Interviewer: The target is the Na+-translocating membrane potential-generating system MpsC domain-containing protein from Nostoc: MIQPTLGQLETEISDQVKNLYNQRLGQPPSQIICHFFDNEIVISLENSVTPVEETLLQGGYDNLAEQVRLYLDKLIKPQLKKIIEEIVGKPVLDLMTNTNLATGRTGIIVVLKSII

The starting antibody Fv, numbered sequentially along each chain, is: VH: QVQLQESGPGLVKPSETLSLTCTVSGGSMRNYLASWGWIRQPPGKGLEWIGSILASGTTFYNPSLKSRVTISVDTSKNQFSLKMNSMTAADTAVYYCARQEFDYDSETREIYSPGFPYWGQGTLVTVSS VL: QSALTQPPSVSGAPGQRVAISCTGSSANIGAGNEVHWYQQLPRTAPKLLIYGNTKRASGVPDRFSGSQSGTSASLVITGLQPEDEADYFCQSYDNSLNALVFGTGTKVTVL

Predicted complex (target, then binder):
């Protein structure tokens, strides 16, 4: 077997996404699940909320914590797209993210350009 | 476009270690749908696959050579390398680096290979005293 | 004890058809592992011609075609031209050797 497997590709994406979140937010997700579904990649992150955001939530500053997350997600999106494009060698047509601050989960959906 | 260039000594003494480097330009070695291989060709003879490496550092070796071959990658330098111990006259060959490509088919969810579309120009390594 | 065997040479006149066989086994071509073909002009690196048994690489003329049946594959050159004089290698993966394997090579001579 002198080729990558789909599972190895998923693992590599997960490892680099974890490194990106650690480097940029100081909070490595505790678990990452990554799967290919047709021309899409679904990535789920656990424990992606930063200590600063968590402190704001505990203090009742929910709107401020949500604004912080909104801009953090916007800032990280271009780097996330670049990492995935580099790993899969294909253009990313769209990348969508959302974070539920109450549960600490981030969802990412990546749409790839069709091979054909 | 992706280009590969071998570098290293052209002459190696018997029993010594060959050390070659392949420098990749025009593309990233972080592409996990590619592998980076070493292939050699003795003068006037056929091609022999030596081994390959993924961006992850995972290596695959020709079992006939595995005991004396080491392949490594440095993705930050866009380079991968070959070390081959205990060289003999039988190891005299042109050494090529090459990139194997893979594609993901979204309908079958399978990875398949279109072979080695990118090769370096090759470097002759002569084992002589 | 090559896993993929090719005739050492074939020849043809300009405009003729030549075929190059690649004989494998149940451990490689017969296991469903795909065959790729390379052209090697004198003193140059191999160039990919055919991949995935039948598909032409970018820029390869349609007079080159590949096929696979059972444990063997074939490269056919129609309308043979002087620049086709080269060595040709098939390549696959061998499950029992756990290795990429190249065919023994075929020298095509244009008469």
């Amino acid at each position: 077997m002198i080729q990558p497997t789909l599972g190895q590709l998923e693992t590599e994406i997960s490892d680099q996404v974890k490194n990106l979140y650690n480097q940029r937010l100081g909070q490595p997700p505790s678990q990452i699940i990554c799967h290919f579904f047709d021309n899409e990649i679904v990535i789920s992150l656990e424990n992606s909320v930063t200590p600063v955001e968590e402190t704001l939530l505990q203090g009742g500053y929910d709107n401020l914590a949500e604004q912080v997350r909104l801009y953090l997600d916007k800032l990280i999106k271009p780097q996330l797209k670049k990492i995935i494009e580099e790993i899969v060698g294909k253009p990313v047509l769209d990348l969508m993210t959302n974070t539920n601050l109450a549960t600490g989960r981030t969802g990412i959906i990546v749409v790839l350009k069709s091979i054909i | 476009q992706v280009q590969l260039q071998e570098s290293g000594p052209g002459l190696v003494k018997p029993s010594e270690t060959l050390s070659l480097t392949c420098t990749v330009s025009g593309g990233s070695m972080r592409n996990y749908l590619a592998s980076w291989g070493w292939i050699r060709q003795p003068p006037g003879k056929g091609l022999e696959w030596i081994g390959s490496i993924l961006a992850s550092g995972t290596t695959f070796y020709n079992p006939s050579l595995k005991s004396r071959v080491t392949i490594s990658v440095d993705t930050s330098k866009n380079q991968f390398s070959l070390k081959m111990n205990s060289m003999t006259a039988a190891d005299t060959a042109v050494y090529y680096c090459a990139r194997q490509e893979f594609d993901y088919d979204s309908e079958t969810r399978e990875i398949y290979s279109p072979g080695f579309p990118y090769w370096g120009q090759g470097t002759l390594v002569t084992v002589s005293s | 004890q090559s896993a993929l065997t090719q005739p050492p040479s074939v020849s043809g006149a300009p405009g003729q058809r030549v075929a190059i066989s690649c004989t494998g086994s149940s451990a490689n071509i017969g296991a469903g592992n795909e065959v790729h073909w390379y052209q090697q002009l004198p003193r140059t690196a191999p160039k990919l011609l055919i991949y995935g048994n039948t598909k032409r690489a970018s820029g390869v003329p349609d007079r080159f075609s590949g096929s696979q049946s059972g444990t063997s594959a074939s490269l056919v050159i129609t309308g043979l031209q002087p620049e086709d004089e080269a060595d040709y290698f098939c390549q696959s993966y061998d499950n029992s050797l756990n290795a990429l394997v190249f065919g023994t090579g075929t020298k095509v001579t244009v008469l």

Designer: All structures and outcomes here come from computer predictions of the interface, not from measurements.

Interviewer: What happens with heavy p.Tyr32Pro and p.Tyr104Asn together?

Designer: The variant ranks worse than the start. In CDR-H1, heavy Tyr32 lies against target Leu9, Glu12 and Ile87, with a backbone hydrogen bond to Ile87. In CDR-H3, heavy Tyr104 meets target Leu6, Phe36 and Asp38. The variant cannot be placed reliably, so its contacts are unknown. Losing both rings, and the backbone NH that proline lacks, plausibly hurts, but neither mutation can be blamed alone.

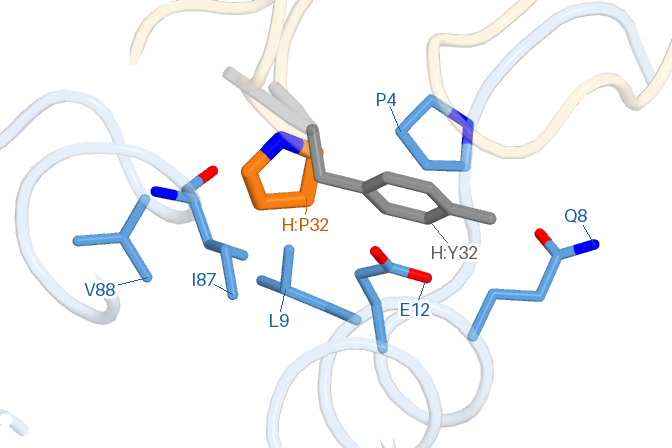
Heavy p.Tyr32Pro is overlaid on the earlier pose, old side chain gray and new orange, with target residues including Leu9, Glu12 and Ile87 in blue. Throughout, dashed lines are the polar contacts of just the one model drawn; the text follows the consensus of the predictions, so the two can differ.

Interviewer: And heavy p.Asn31Phe with p.Asp105Asn?

Designer: That scores about level with the start, so neither is kept. Heavy Asn31 in CDR-H1 has a backbone hydrogen bond with target Glu86. Phenylalanine instead rests on target Val88 and Gly89, while heavy Leu33 loses touch with Val88, so gains and losses may cancel. Heavy position 105 in CDR-H3 makes no lasting contact either way.

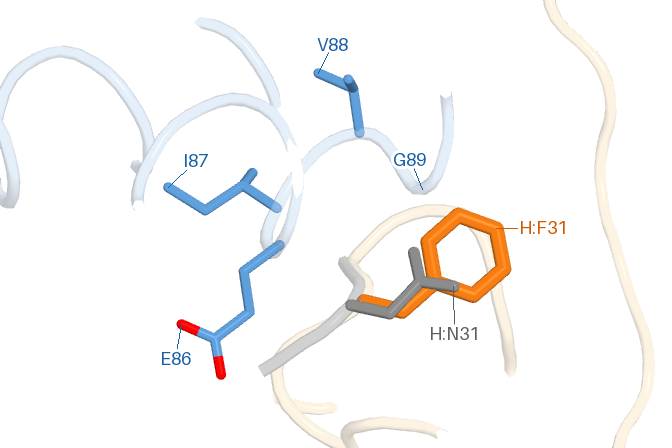
Heavy p.Asn31Phe is shown beside target Glu86, Ile87, Val88 and Gly89.

Interviewer: What does heavy p.Leu54Gln do?

Designer: Predicted affinity is essentially unchanged, and the start remains the best design so far. This CDR-H2 leucine sits against target Pro4, whereas glutamine hydrogen-bonds to the backbone of target Ile2. A nonpolar contact seems to be exchanged for a polar one of similar worth.

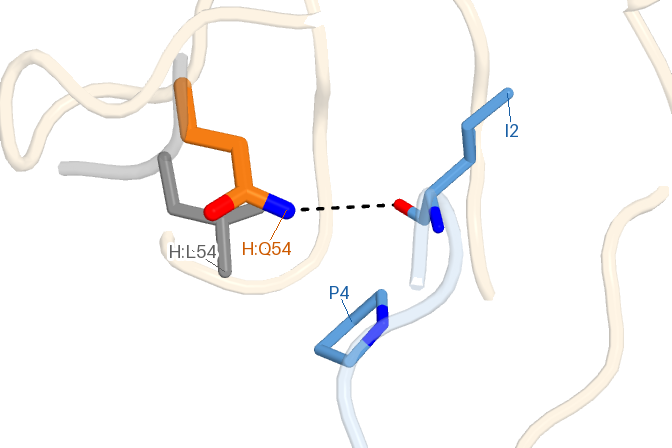
Heavy p.Leu54Gln appears with target Ile2 and Pro4.

Interviewer: How about heavy p.Ile111Val?

Designer: Its predicted effect is negative. Heavy Ile111 in CDR-H3 touches target Thr5 and hydrogen-bonds through its backbone to target Gln3. Valine is only one carbon smaller, yet the model gives no dependable binding arrangement, leaving the cause unclear.

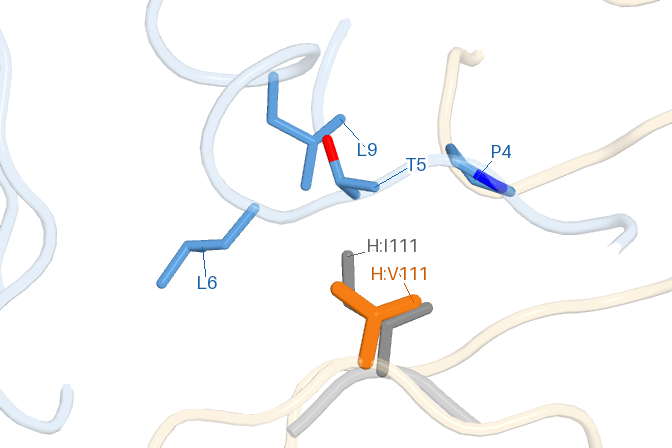
Heavy p.Ile111Val is shown near target Pro4, Thr5, Leu6 and Leu9.

Interviewer: What comes of heavy p.Pro114Leu?

Designer: It scores above the start and becomes the best design so far. Neither residue at this CDR-H3 position steadily touches the target, so contacts don't explain the gain. Proline restricts the backbone, and replacing it may let the loop settle more favorably.

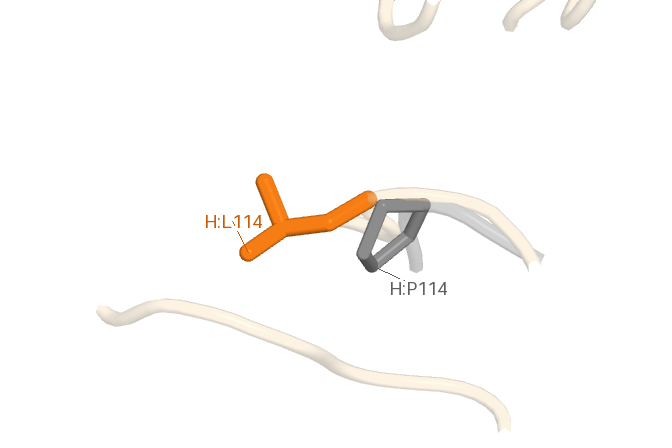
Heavy p.Pro114Leu is shown with no target residue near enough to draw.

Interviewer: With Leu114 carried forward, what about heavy p.Arg30Lys?

Designer: The ranking hardly moves, and arginine stays. Both side chains at this CDR-H1 position lie against target Glu86. Each is long and positively charged, which probably makes either a suitable neighbor for that acidic helix residue.

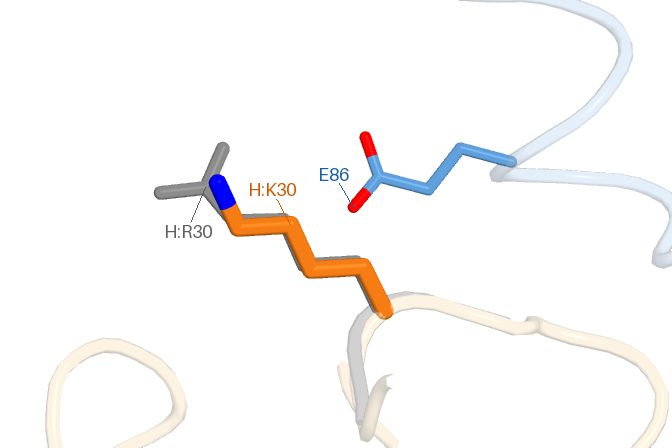
Heavy p.Arg30Lys appears beside target Glu86.

Interviewer: And heavy p.Phe102Val?

Designer: Predicted affinity is lower. Heavy Phe102 in CDR-H3 covers target Gln3 and Pro4 in the N-terminal loop. With valine, the antibody's placement is uncertain. A short, branched side chain probably cannot supply the ring's reach and broad surface.

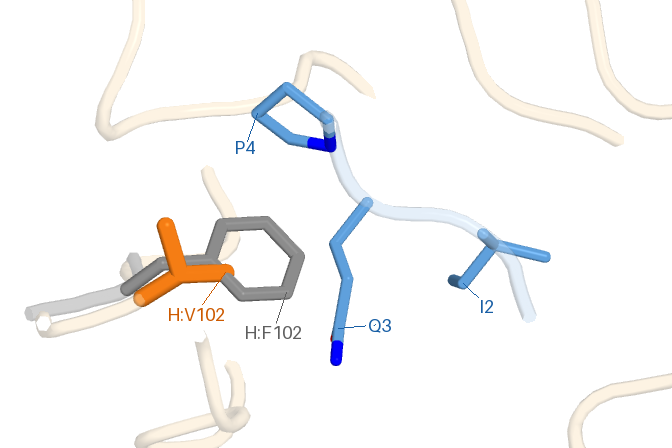
Heavy p.Phe102Val is drawn with target Ile2, Gln3 and Pro4.

Interviewer: How does heavy p.Ser28Tyr fare?

Designer: It ranks about the same and is not kept. Heavy Ser28 in CDR-H1 touches and hydrogen-bonds to target Glu86, while tyrosine only touches it. Heavy Arg30 also loses its contact with Glu86, and heavy Tyr104 its bond to the target Asp38 backbone. New contacts, from heavy Asp103 to target Ile115 and heavy Arg109 to target Leu6, may compensate.

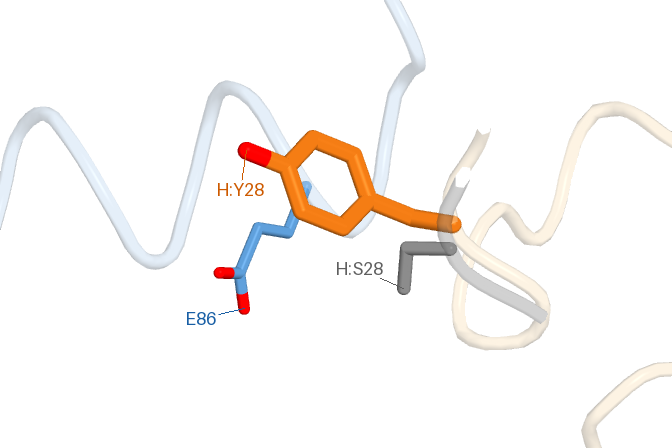
Heavy p.Ser28Tyr is shown next to target Glu86.

Interviewer: What about heavy p.Asn31Thr with light p.Leu100Trp?

Designer: The pair scores below the best design so far. Heavy Asn31 now only grazes target residues 86 to 89, and threonine adds a hydrogen bond to the target Ile87 backbone. In CDR-L3, light Leu100 sits against target Ile2, but tryptophan merely brushes Met1 and Ile2. The bulky ring may fit poorly, though the two effects can't be separated.

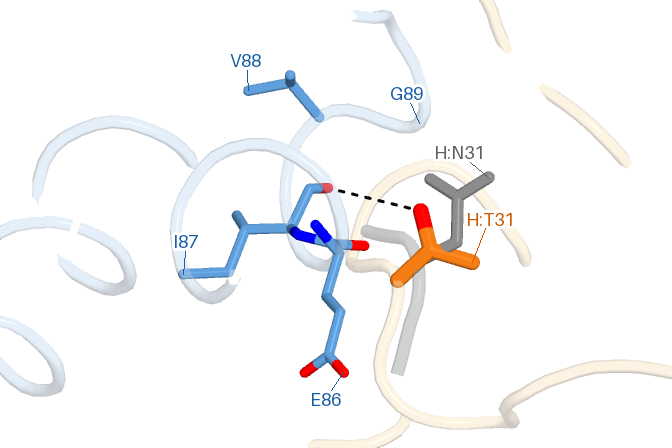
Heavy p.Asn31Thr appears with target Glu86, Ile87, Val88 and Gly89.

Interviewer: What does heavy p.Tyr32Asp do?

Designer: The predicted effect is negative. Aspartate still contacts target Leu9, Glu12 and Ile87 and keeps the backbone bond with Ile87. However, tyrosine's hydrogen bond to target Glu12 gives way to a negative charge close to that glutamate, making repulsion a likely cause.

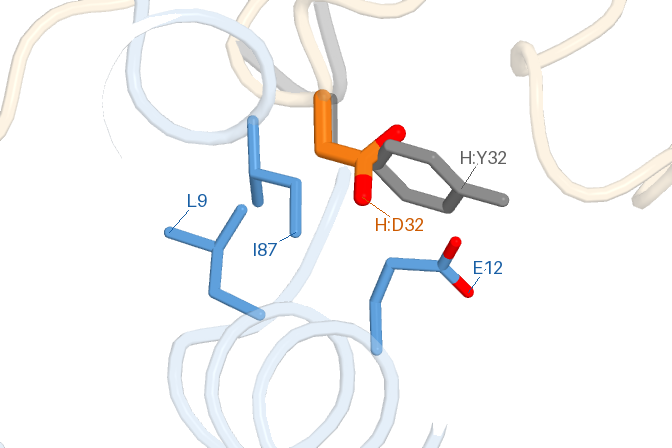
Heavy p.Tyr32Asp is shown among target Leu9, Glu12 and Ile87.

Interviewer: And heavy p.Leu54Gln combined with p.Ser106Gly?

Designer: This variant ranks better, and both mutations join Leu114. Heavy Gln54 again trades contact with target Pro4 for a bond to the Ile2 backbone. In CDR-H3, heavy Ser106 rests on target Asp38, whereas glycine only skims Asp38 and Asn39. Heavy Arg109 gains contact with target Leu6, and heavy framework Trp49 loses target Ile2. Glutamine alone is neutral in the starting design, so glycine's flexibility may matter, but no variant isolates it.

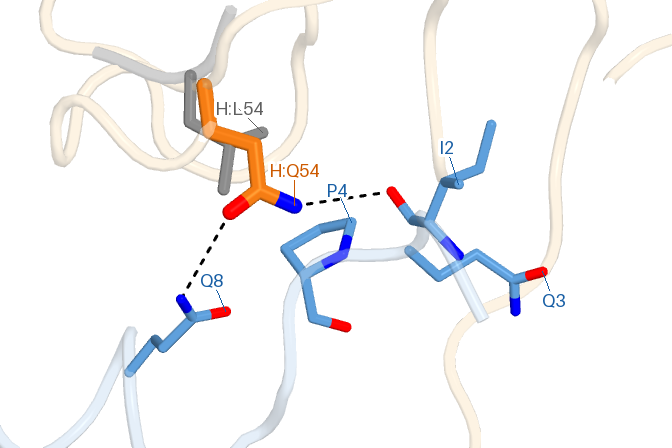
Heavy p.Leu54Gln is drawn with target Ile2, Gln3, Pro4 and Gln8.

Interviewer: How does heavy p.Ile111Val do in this design?

Designer: It scores below the best design so far. Isoleucine here lies along target Pro4, Thr5 and Leu6. Valine keeps the backbone bond to target Gln3 but loses that packing, suggesting it is too short in this setting.

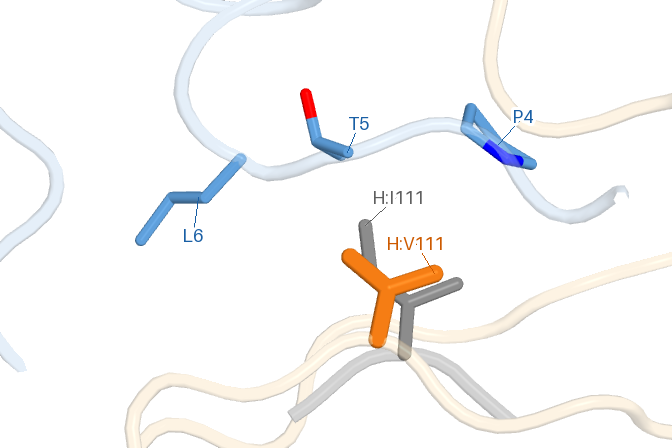
Heavy p.Ile111Val appears beside target Pro4, Thr5 and Leu6.

Interviewer: What about heavy p.Asn31Ser?

Designer: Predicted affinity is lower. Asparagine lightly touches target residues 86 to 89, and serine just Glu86 and Ile87. Farther away, heavy Gln54 loses its bond to target Ile2 and heavy Ile111 loses target Leu6, although heavy Trp49 regains Ile2. The cost may therefore be indirect.

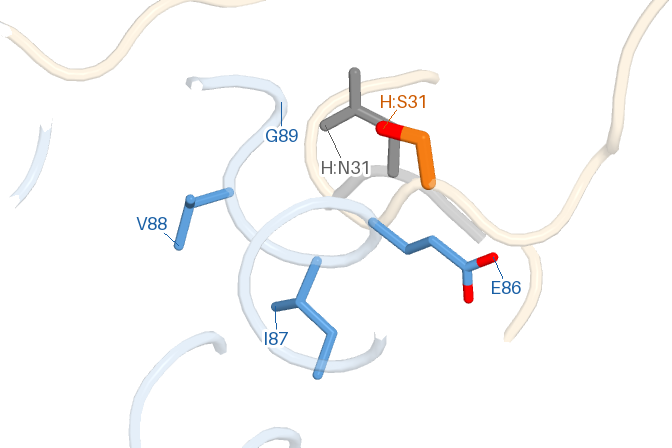
Heavy p.Asn31Ser is shown near target Glu86, Ile87, Val88 and Gly89.

Interviewer: And heavy p.Arg30Trp?

Designer: It ranks far worse. Arginine lies against target Glu86, which tryptophan scarcely contacts. The hydrogen bonds from heavy Ser28 to target Glu86 and heavy Gln54 to target Ile2 disappear, as does heavy Tyr32's contact with target Leu9. Since lysine is tolerated, replacing a flexible positive side chain with a bulky neutral ring probably unsettles the wider interface.

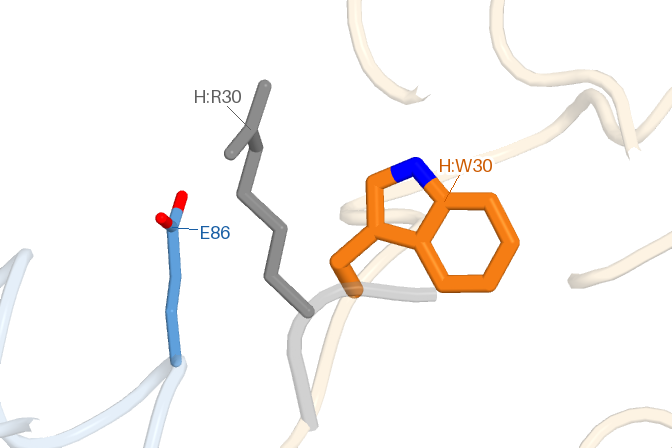
Heavy p.Arg30Trp is drawn beside target Glu86.

Interviewer: What happens with heavy p.Tyr104Phe?

Designer: The predicted effect is positive, and the mutation is kept. The ring stays on target Leu6 and Phe36, loses its hydrogen bond to the Asp38 backbone and gains contact with target Lys90. Heavy Gly106 now bonds backbone to backbone with Asp38, and heavy Arg109 forms a salt bridge with target Glu10. Removing the hydroxyl may let the loop reseat, apparently outweighing the approach of acidic heavy Glu107 to target Asp38.

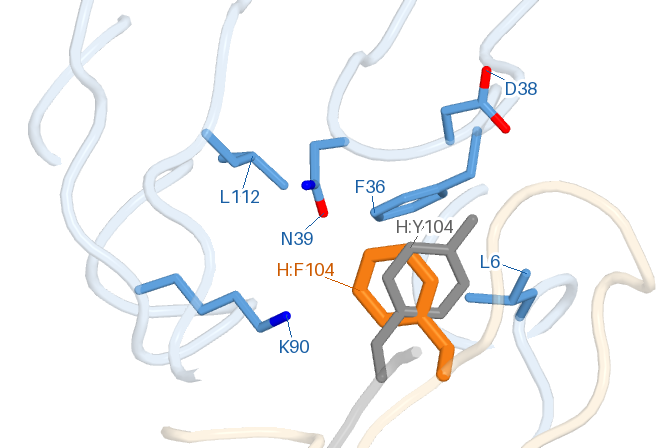
Heavy p.Tyr104Phe appears with target residues including Leu6, Phe36, Asp38 and Lys90.

Interviewer: How does heavy p.Ile111Val do in this design?

Designer: Predicted affinity is higher, making this the best design so far. Valine keeps the backbone bond to target Gln3 and the packing against Pro4, Thr5 and Leu6, giving up only the packing against Gln3. Heavy Phe104 is the sole sequence difference from the previous valine variant, so it may position the loop where a smaller side chain fits. The same mutation can help or hurt depending on its neighbors.

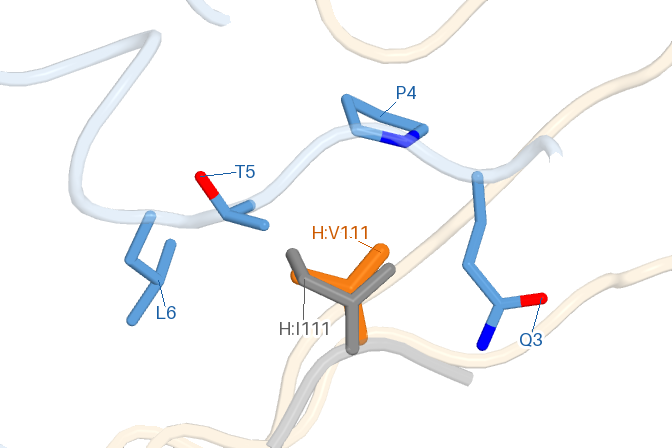
Heavy p.Ile111Val is shown with target Gln3, Pro4, Thr5 and Leu6.

Interviewer: And heavy p.Asn31Ser on that background?

Designer: It ranks worse, so asparagine stays. Serine replaces faint contacts along target residues 86 to 89 with a backbone hydrogen bond to Glu86, but heavy Gln54 again loses its bond to target Ile2. That loss accompanies both serine variants and may outweigh the local gain.

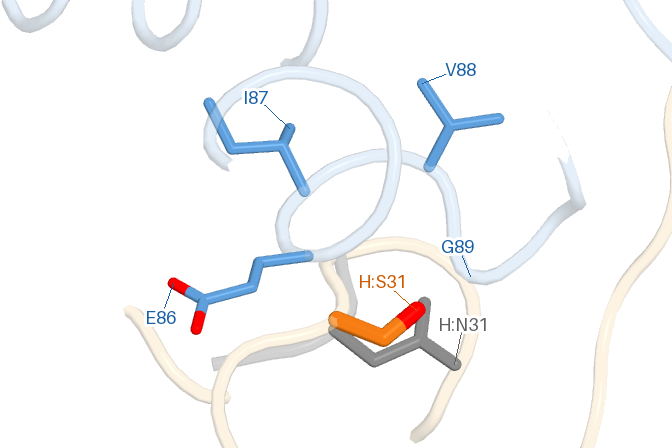
Heavy p.Asn31Ser is drawn alongside target Glu86, Ile87, Val88 and Gly89.

Interviewer: Which design is best overall?

Designer: The one carrying heavy p.Leu54Gln, p.Tyr104Phe, p.Ser106Gly, p.Ile111Val and p.Pro114Leu, with the light chain unchanged. It ranks far better than the start, and its interface is predicted with confidence. Its sequence is: VH: QVQLQESGPGLVKPSETLSLTCTVSGGSMRNYLASWGWIRQPPGKGLEWIGSIQASGTTFYNPSLKSRVTISVDTSKNQFSLKMNSMTAADTAVYYCARQEFDFDGETREVYSLGFPYWGQGTLVTVSS VL: QSALTQPPSVSGAPGQRVAISCTGSSANIGAGNEVHWYQQLPRTAPKLLIYGNTKRASGVPDRFSGSQSGTSASLVITGLQPEDEADYFCQSYDNSLNALVFGTGTKVTVL

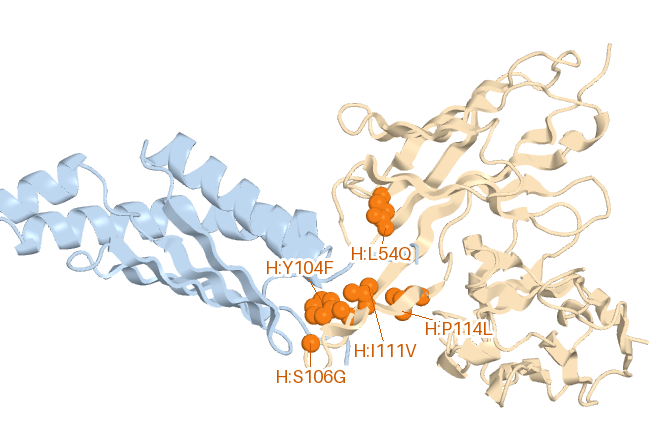
The final complex shows the target in pale blue and the binder in pale orange, with side chains that differ from the start as orange spheres.

Interviewer: What does this target want from a binder?

Designer: The predictions favor nonpolar cover for the target's N-terminal residues: heavy Phe60, light Tyr93 and light Leu100 around Ile2, heavy Phe102 over Gln3 and Pro4, and heavy Val111 along Pro4 to Leu6. Heavy Gln54 adds a hydrogen bond to the backbone there. Heavy Phe104 suits target Leu6 and Phe36, and valine at heavy 111 is favored only alongside it. Heavy Gly106 and Leu114 may help shape that loop.

They also favor complementary charges: heavy Arg30 or a lysine by target Glu86, heavy Arg109 by target Glu10, and heavy Asp103 by target Lys90. Heavy Tyr32 supplies a ring for target Leu9 and Ile87 and a hydrogen bond for Glu12. In the heavy chain, the predictions argue against aspartate at 32, valine at 102, serine at 31 and, most strongly, tryptophan at 30.